Interviewer: The target is a DUF4286 domain-containing protein from Cytophagales: MILYNVTVAIEKTVEEDWKVWMRDIHIPEVMATGAFVEHKFFRVMKEEEESSSYSIQYFAENHSKLQTYLGQHAPGLQQKAGDAFPGKFAAFRTLLQEVE

The starting binder is an antibody Fv: VH: EVQLQESGPSLVKPSQTLSLTCSVTGDSITSGDWSWIRKFPGNKLEYMGYILSGDGTLYHPSLKSRISITRDTSKNQYYLQLNSVTTEDTATYYCARYNGGYWGQGTSVTVSS VL: DIVLTQSPATLSVTPGDSVSLSCRASQSVAKFLHWYQQKSHESPRLLIKYADRLESGIPSRFSGSGSGTDFTLSINSVETEDFGMYFCQQIRPALTTFGGGTKLEIK

A model of the two together, with the target as the first chain:
């Protein structure tokens, strides 16, 4: 199992709208690619003045599905996020492999 | 400038498959997401579904069992298939770029014996 | 499905009037609502994205407001070219729906 973890810092002024957009629009579109079998959506428990941080975890069965996602699907989905929330967030991505 | 043009039959018999083509010029279909929308007699619009730039699809739940949206990037075209049509599928069909900025002219399809 | 109810169904005005068109959602759609114009024999034209973001090339007399369930499209000083149908759309994937429309016509 491979975990594609996306950490997002979102400005507090749009945080509630962004959470709705994530649950109702973006995560469903990511899952519709067929690359991932599961997702989890967490708030990072860290108090900051101007932003909140979240972890969105997508679970791929193998490296091939993840590479297809990164090459074919991710650029368009990332552009849609930038269109919806221009200048309102920063994202950081970490790839993790399950340890047996 | 992005332009979209629908093509396909104007008359389809009940129980057959409706097949439409959207030809896109002025941009690559891999640079955006692409929709099919229809307008029934009486001006009611229905969003049928869309194909993501990476080939993922999302369909209206009422159509999910009989709709398919596909694409051919080498022809810069995307397609609608709607199986098992009835007279209730009579409508003007539009292809459109997702978020509605660019629409085709629409093609009128009648489902009749 | 999320039902979008537009009111009034028809609005008769004189050029130069300012008007407001209503779209009400059966449940919250946050700010994920678009507005379109469709003139006779034309394709729909996107006016407003995300409740209040004016699309490039659309005249500044158009504006949008609202969030949650209540949304308004405003036209300051209606021009003769503005007559036609206006639709709202909520953009939740796979559940995307349109309102029934408001016809803006000359009085």
């Amino acid at each position: 199992m491979i975990l594609y973890n996306v950490t997002v810092a979102i400005e507090k002024t749009v945080e509630e709208d962004w959470k709705v957009w994530m649950r109702d629009i973006h995560i469903p579109e990511v899952m519709a690619t067929g690359a991932f079998v599961e997702h989890k959506f967490f708030r990072v428990m860290k108090e900051e003045e101007e932003s909140s941080s979240y972890s969105i975890q997508y679970f791929a069965e193998n490296h091939s599905k993840l590479q297809t996602y990164l090459g074919q699907h991710a650029p368009g989905l990332q552009q849609k996020a930038g269109d919806a929330f221009p200048g309102k967030f920063a994202a950081f991505r970490t790839l993790l492999q399950e340890v047996e | 400038e992005v332009q979209l043009q629908e093509s396909g039959p104007s008359l389809v018999k009940p129980s057959q498959t409706l097949s439409l083509t959207c030809s896109v010029t002025g941009d690559s279909i891999t640079s955006g997401d692409w929709s099919w929308i229809r307008k029934f007699p009486g001006n009611k619009l229905e969003y049928m579904g869309y194909i993501l730039s990476g080939d993922g699809t999302l369909y209206h739940p009422s159509l999910k069992s009989r709709i398919s949206i596909t694409r051919d990037t080498s022809k810069n075209q995307y397609y609608l298939q709607l199986n098992s049509v009835t007279t209730e599928d009579t409508a003007t069909y539009y292809c459109a770029r997702y978020n509605g900025g660019y629409w085709g002219q629409g093609t009128s399809v009648t489902v009749s014996s | 499905d999320i039902v979008l109810t537009q009111s009034p169904a028809t609005l008769s005005v004189t050029p130069g009037d300012s008007v407001s068109l209503s779209c009400r959602a059966s449940q919250s759609v946050a700010k994920f609502l678009h507005w379109y114009q469709q003139k006779s024999h034309e394709s729909p034209r996107l006016l407003i994205k995300y409740a209040d973001r004016l699309e490039s090339g659309i005249p500044s007399r158009f504006s949008g407001s609202g969030s949650g369930t209540d949304f308004t499209l405003s036209i300051n000083s209606v021009e003769t070219e503005d007559f036609g149908m206006y639709f709202c759309q909520q953009i939740r994937p796979a559940l995307t729906t349109f309102g029934g429309g408001t016809k803006l016509e000359i009085k």

Where do they meet?

Designer: On a mostly helical surface. The heavy chain (HC) faces target E29, A32, H73 and K80, while the light chain (LC) covers target D17 to I25 and D83 to P86. Numbering runs sequentially along each chain. All structures and binding effects here are predictions, not experimental findings.

Interviewer: What does HC L52Y+Y98Q do?

Designer: Predicted affinity falls sharply. In the parent, the best design so far, HC L52 rests against target E29 and HC Y98 against target K80. The variant has no reliable pose, so crowding by the new tyrosine and loss of the old ring are only possible explanations.

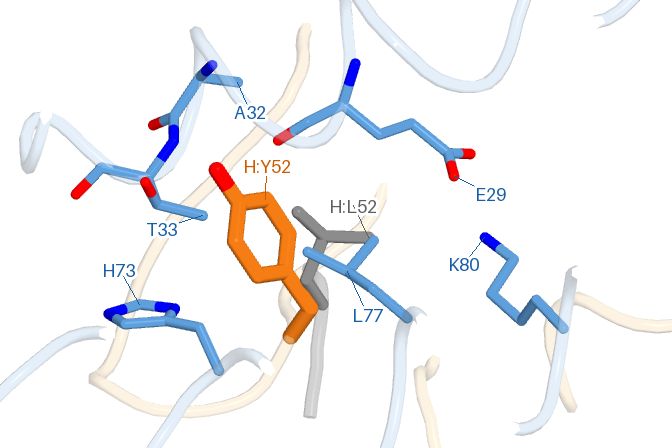
HC L52Y overlaid on the parent's pose near target E29, L77 and K80, with the old side chain gray, the new orange and the target blue. The close-ups each come from a single predicted structure, whose polar contacts are dashed; the discussion ignores those that don't recur across predictions.

Interviewer: And HC G54M+LC F32K?

Designer: The pair is strongly disfavored by the calculation, leaving the pose uncertain. The parent's LC F32 nestles among target D17, V20, W21, I25 and F85, a largely hydrophobic patch that probably suits lysine poorly. Methionine also adds bulk where the HC G54 backbone hydrogen-bonds to target H73.

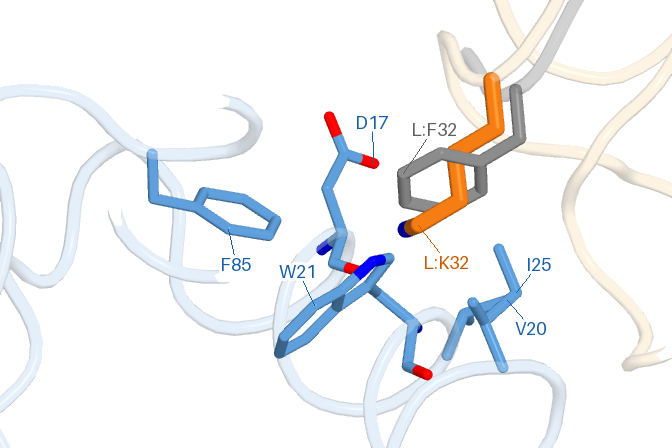
LC F32K overlaid on the parent's pose, with target V20, W21 and F85.

Interviewer: What about HC G56K+LC Y50R?

Designer: This is predicted to be severely damaging, with no dependable pose. HC G56 grazes target A32, T33 and H73, and LC Y50 leans on target A84. Long, charged side chains may fit badly at either spot.

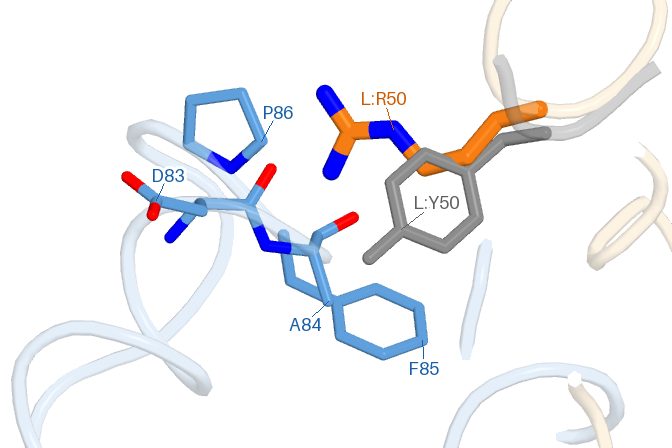
LC Y50R overlaid on the parent's pose, with target D83 to P86.

Interviewer: How does HC G54D+D55A fare?

Designer: The predicted effect is strongly negative, and the pose is unresolved. HC D55 only brushes target H73, so I suspect the loss of HC G54, which may allow a backbone shape that other residues resist.

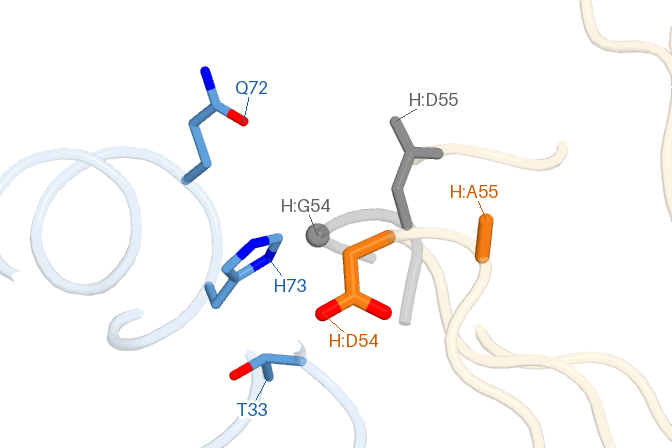
HC G54D+D55A near target T33, Q72 and H73.

Interviewer: And HC G56A+LC D52T?

Designer: Predicted affinity rises substantially, making this the new parent. The alanine methyl packs against target T33, which glycine hardly reached. The HC G54 backbone gains a hydrogen bond to target Q72, and LC K31 now meets target D17 and F85. LC position 52 has no lasting contact either way, though an indirect contribution remains possible.

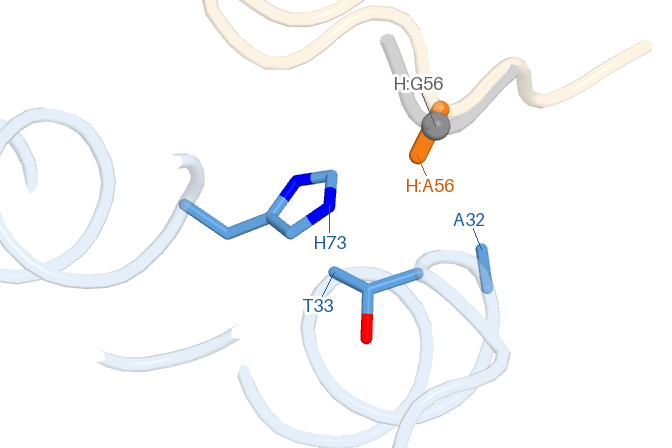
HC G56A beside target A32, T33 and H73.

Interviewer: What happens with LC K31I+L95N?

Designer: It is predicted to stabilize the complex, and both replacements carry forward. LC I31 keeps lysine's contact with target D17 but drops the one with F85, while LC position 95 stays without a steady partner. The contacts don't explain the gain.

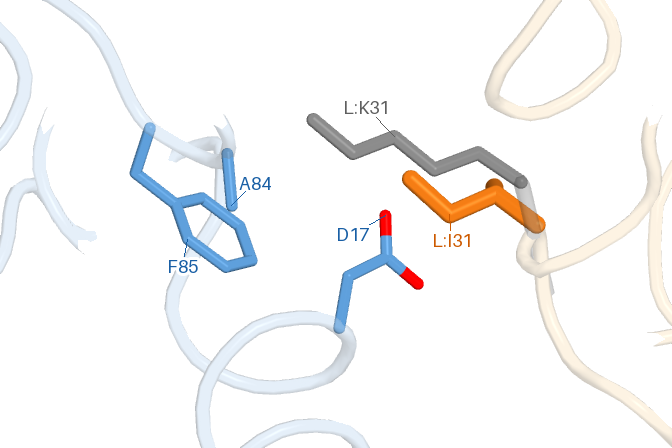
LC K31I with target D17, A84 and F85.

Interviewer: And HC A56S+LC I31K?

Designer: Predicted affinity falls. The more polar serine loses alanine's packing on target T33, and lysine touches target F85 instead of D17. HC S53 gains a backbone hydrogen bond to target H73, but HC G54 loses both of its own, and LC I91 leaves target I25.

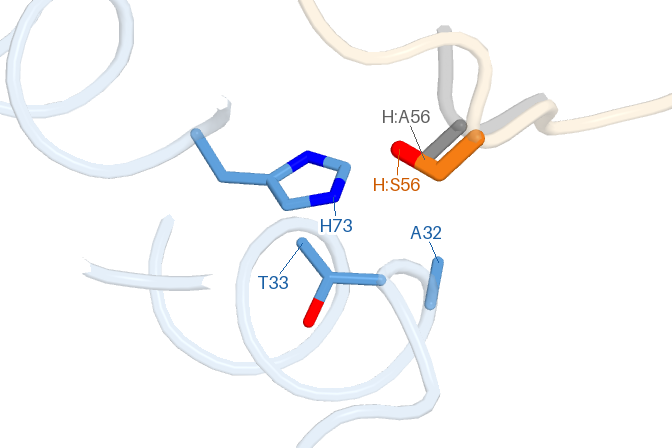
HC A56S near target A32, T33 and H73.

Interviewer: What comes of HC N99Q+LC R53Q?

Designer: The calculation disfavors it. LC R53 hydrogen-bonds to the backbone of target D83 and A84, whereas the shorter glutamine just skims A84. HC position 99 has no stable contact before or after, so the arginine is the likelier loss.

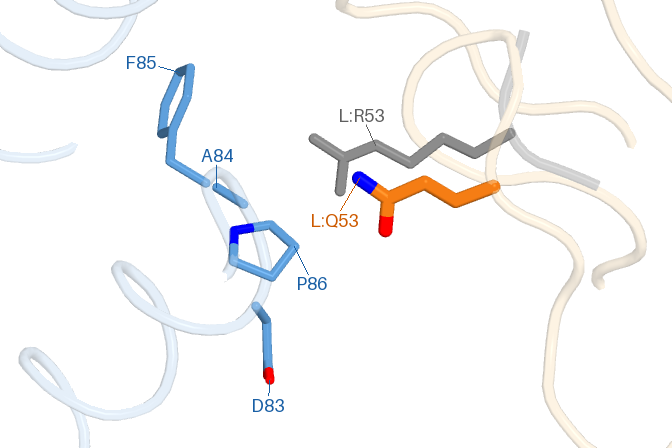
LC R53Q with target D83 to P86.

Interviewer: How about HC Y50I+L52F?

Designer: This is predicted to destabilize the complex. HC Y50 packs against target E29 and hydrogen-bonds to it, and isoleucine does neither. HC F52 preserves leucine's contact with that glutamate, while HC L58 loses it and LC P93 picks it up. The missing tyrosine plausibly matters most.

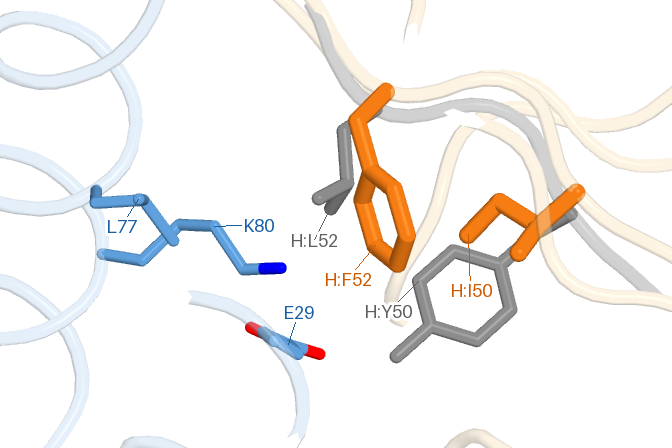
HC Y50I+L52F around target E29, L77 and K80.

Interviewer: And HC Y50G+LC R53T?

Designer: The predicted effect is large and negative. Neither new residue holds the target, so the hydrogen bonds to target E29, D83 and A84 disappear together. HC G54 also lets go of target Q72, and LC P93 again takes over from HC L58 against target E29.

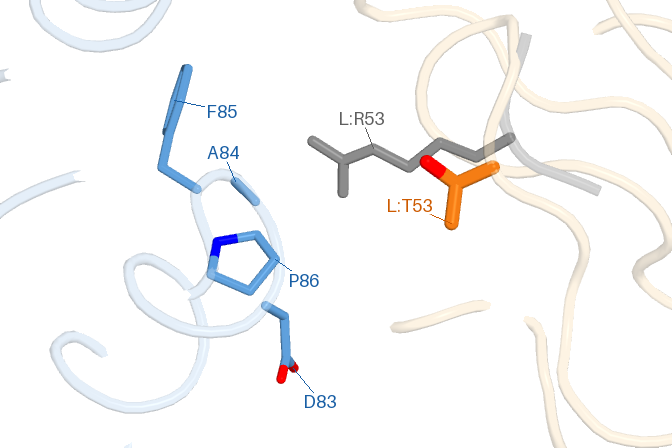
LC R53T near target D83 to P86.

Interviewer: What does HC D33E+L58I do?

Designer: Predicted affinity drops steeply. Yet HC E33 retains the salt bridge to target K80, and HC I58 still packs on target E29 and A32. Altered length and branching may shift the neighboring loop: HC G54 loses both hydrogen bonds. New links from HC S53 to target H73 and LC K49 to target D83 apparently cannot compensate.

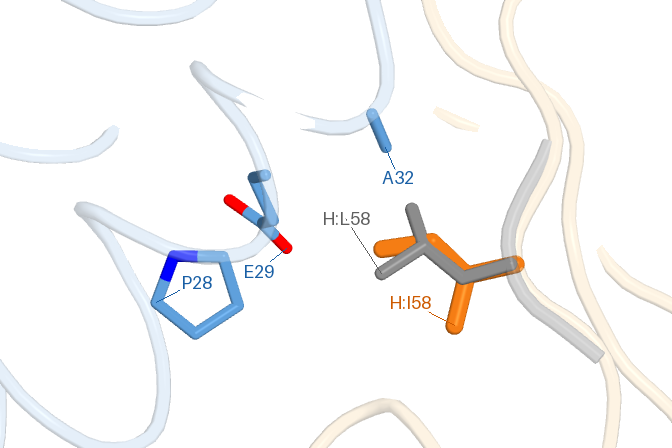
HC L58I beside target P28, E29 and A32.

Interviewer: And HC G54N+LC R92Y?

Designer: It is predicted to be highly damaging, and no trustworthy pose emerges. The replacements remove the glycine that bonds to target Q72 and H73, plus the arginine that forms a salt bridge with target D24. Either could be responsible.

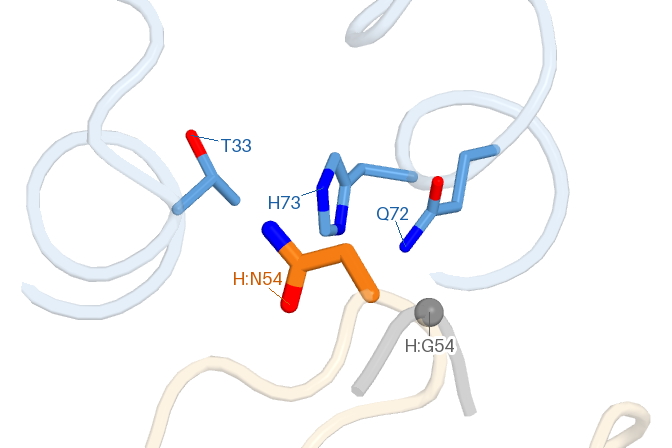
HC G54N overlaid on the parent's pose, with target T33, Q72 and H73.

Interviewer: What about HC W34S+D55G?

Designer: This is predicted to be advantageous and becomes the parent. HC position 34 has no steady contact in either form, and HC G55, like the aspartate, only grazes the target. HC G54 even loses its bond to target H73, and HC D33 nears the like-charged target E29. Glycine might relax the loop, but the contacts offer no clear reason.

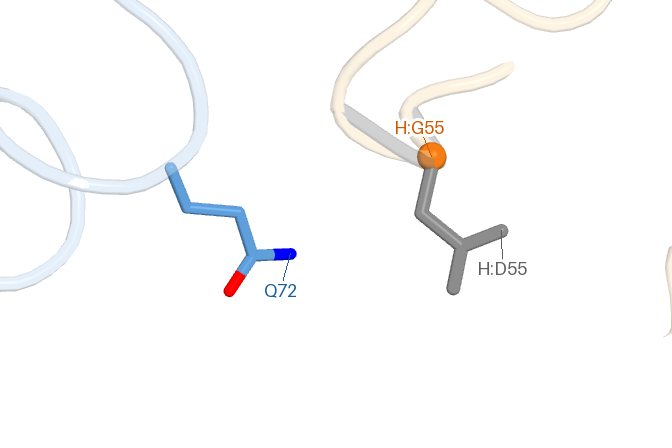
HC D55G near target Q72.

Interviewer: And LC I31V+P93L?

Designer: The predicted effect is negative. LC V31 still touches target D17, and LC L93 packs on target D24, which proline scarcely reached. LC R53 also gains contact with target P86. However, LC R92 stops packing on target D24 and LC I91 on target I25, suggesting that proline helps position its neighbors.

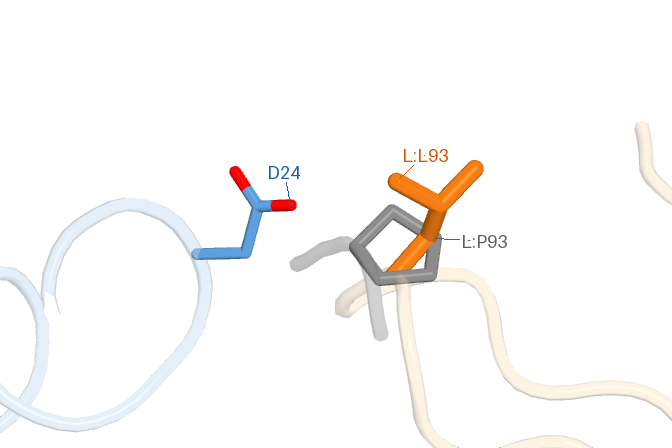
LC P93L beside target D24.

Interviewer: How does LC R53Q+R92P fare?

Designer: It is disfavored by the calculation. LC Q53 gives up the hydrogen bonds to target D83 and A84. LC P92 cannot form arginine's salt bridge with target D24 and merely brushes target I25. Both losses probably contribute.

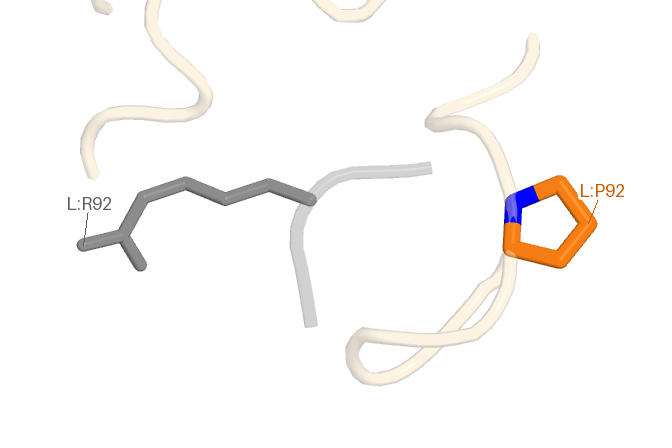
LC R92P with the parent overlaid on the variant's pose and no target residue near enough to draw.

Interviewer: Which design comes out best overall?

Designer: The one carrying HC W34S+D55G+G56A and LC K31I+D52T+L95N: VH: EVQLQESGPSLVKPSQTLSLTCSVTGDSITSGDSSWIRKFPGNKLEYMGYILSGGATLYHPSLKSRISITRDTSKNQYYLQLNSVTTEDTATYYCARYNGGYWGQGTSVTVSS VL: DIVLTQSPATLSVTPGDSVSLSCRASQSVAIFLHWYQQKSHESPRLLIKYATRLESGIPSRFSGSGSGTDFTLSINSVETEDFGMYFCQQIRPANTTFGGGTKLEIK

Its predicted affinity is far above the starting design's, and its modelled interface is confident.

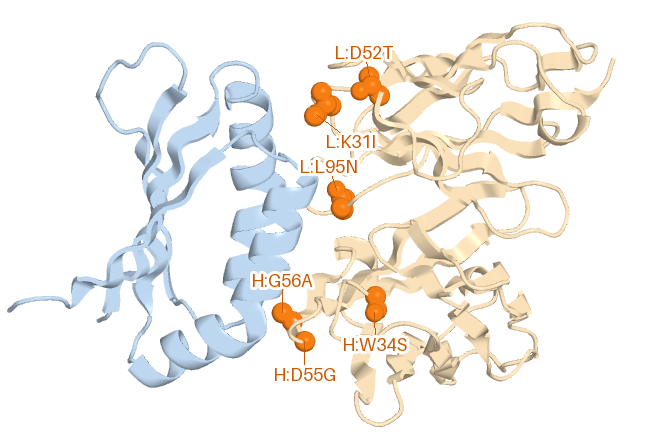
The final complex, with the target pale blue, the binder pale orange and the replaced side chains as orange spheres.

Interviewer: So what does this target want?

Designer: The predictions favor well-placed polar anchors: HC Y50 for target E29, HC D33 for target K80, LC R92 for target D24 and LC R53 for the backbone of target D83 and A84. They also favor aromatic LC F32 on the patch around target W21, with LC Y50, LC I91, HC L52 and HC L58 packing elsewhere. Near target T33 and Q72, small residues do best: glycine at HC 54 and 55, and alanine at HC 56.

The calculation argues against replacing HC G54 or LC P93, shortening the arginines, or putting charge on the hydrophobic patch, and even conservative swaps can be costly. Since every variant changes two residues, these preferences for single positions remain inferences.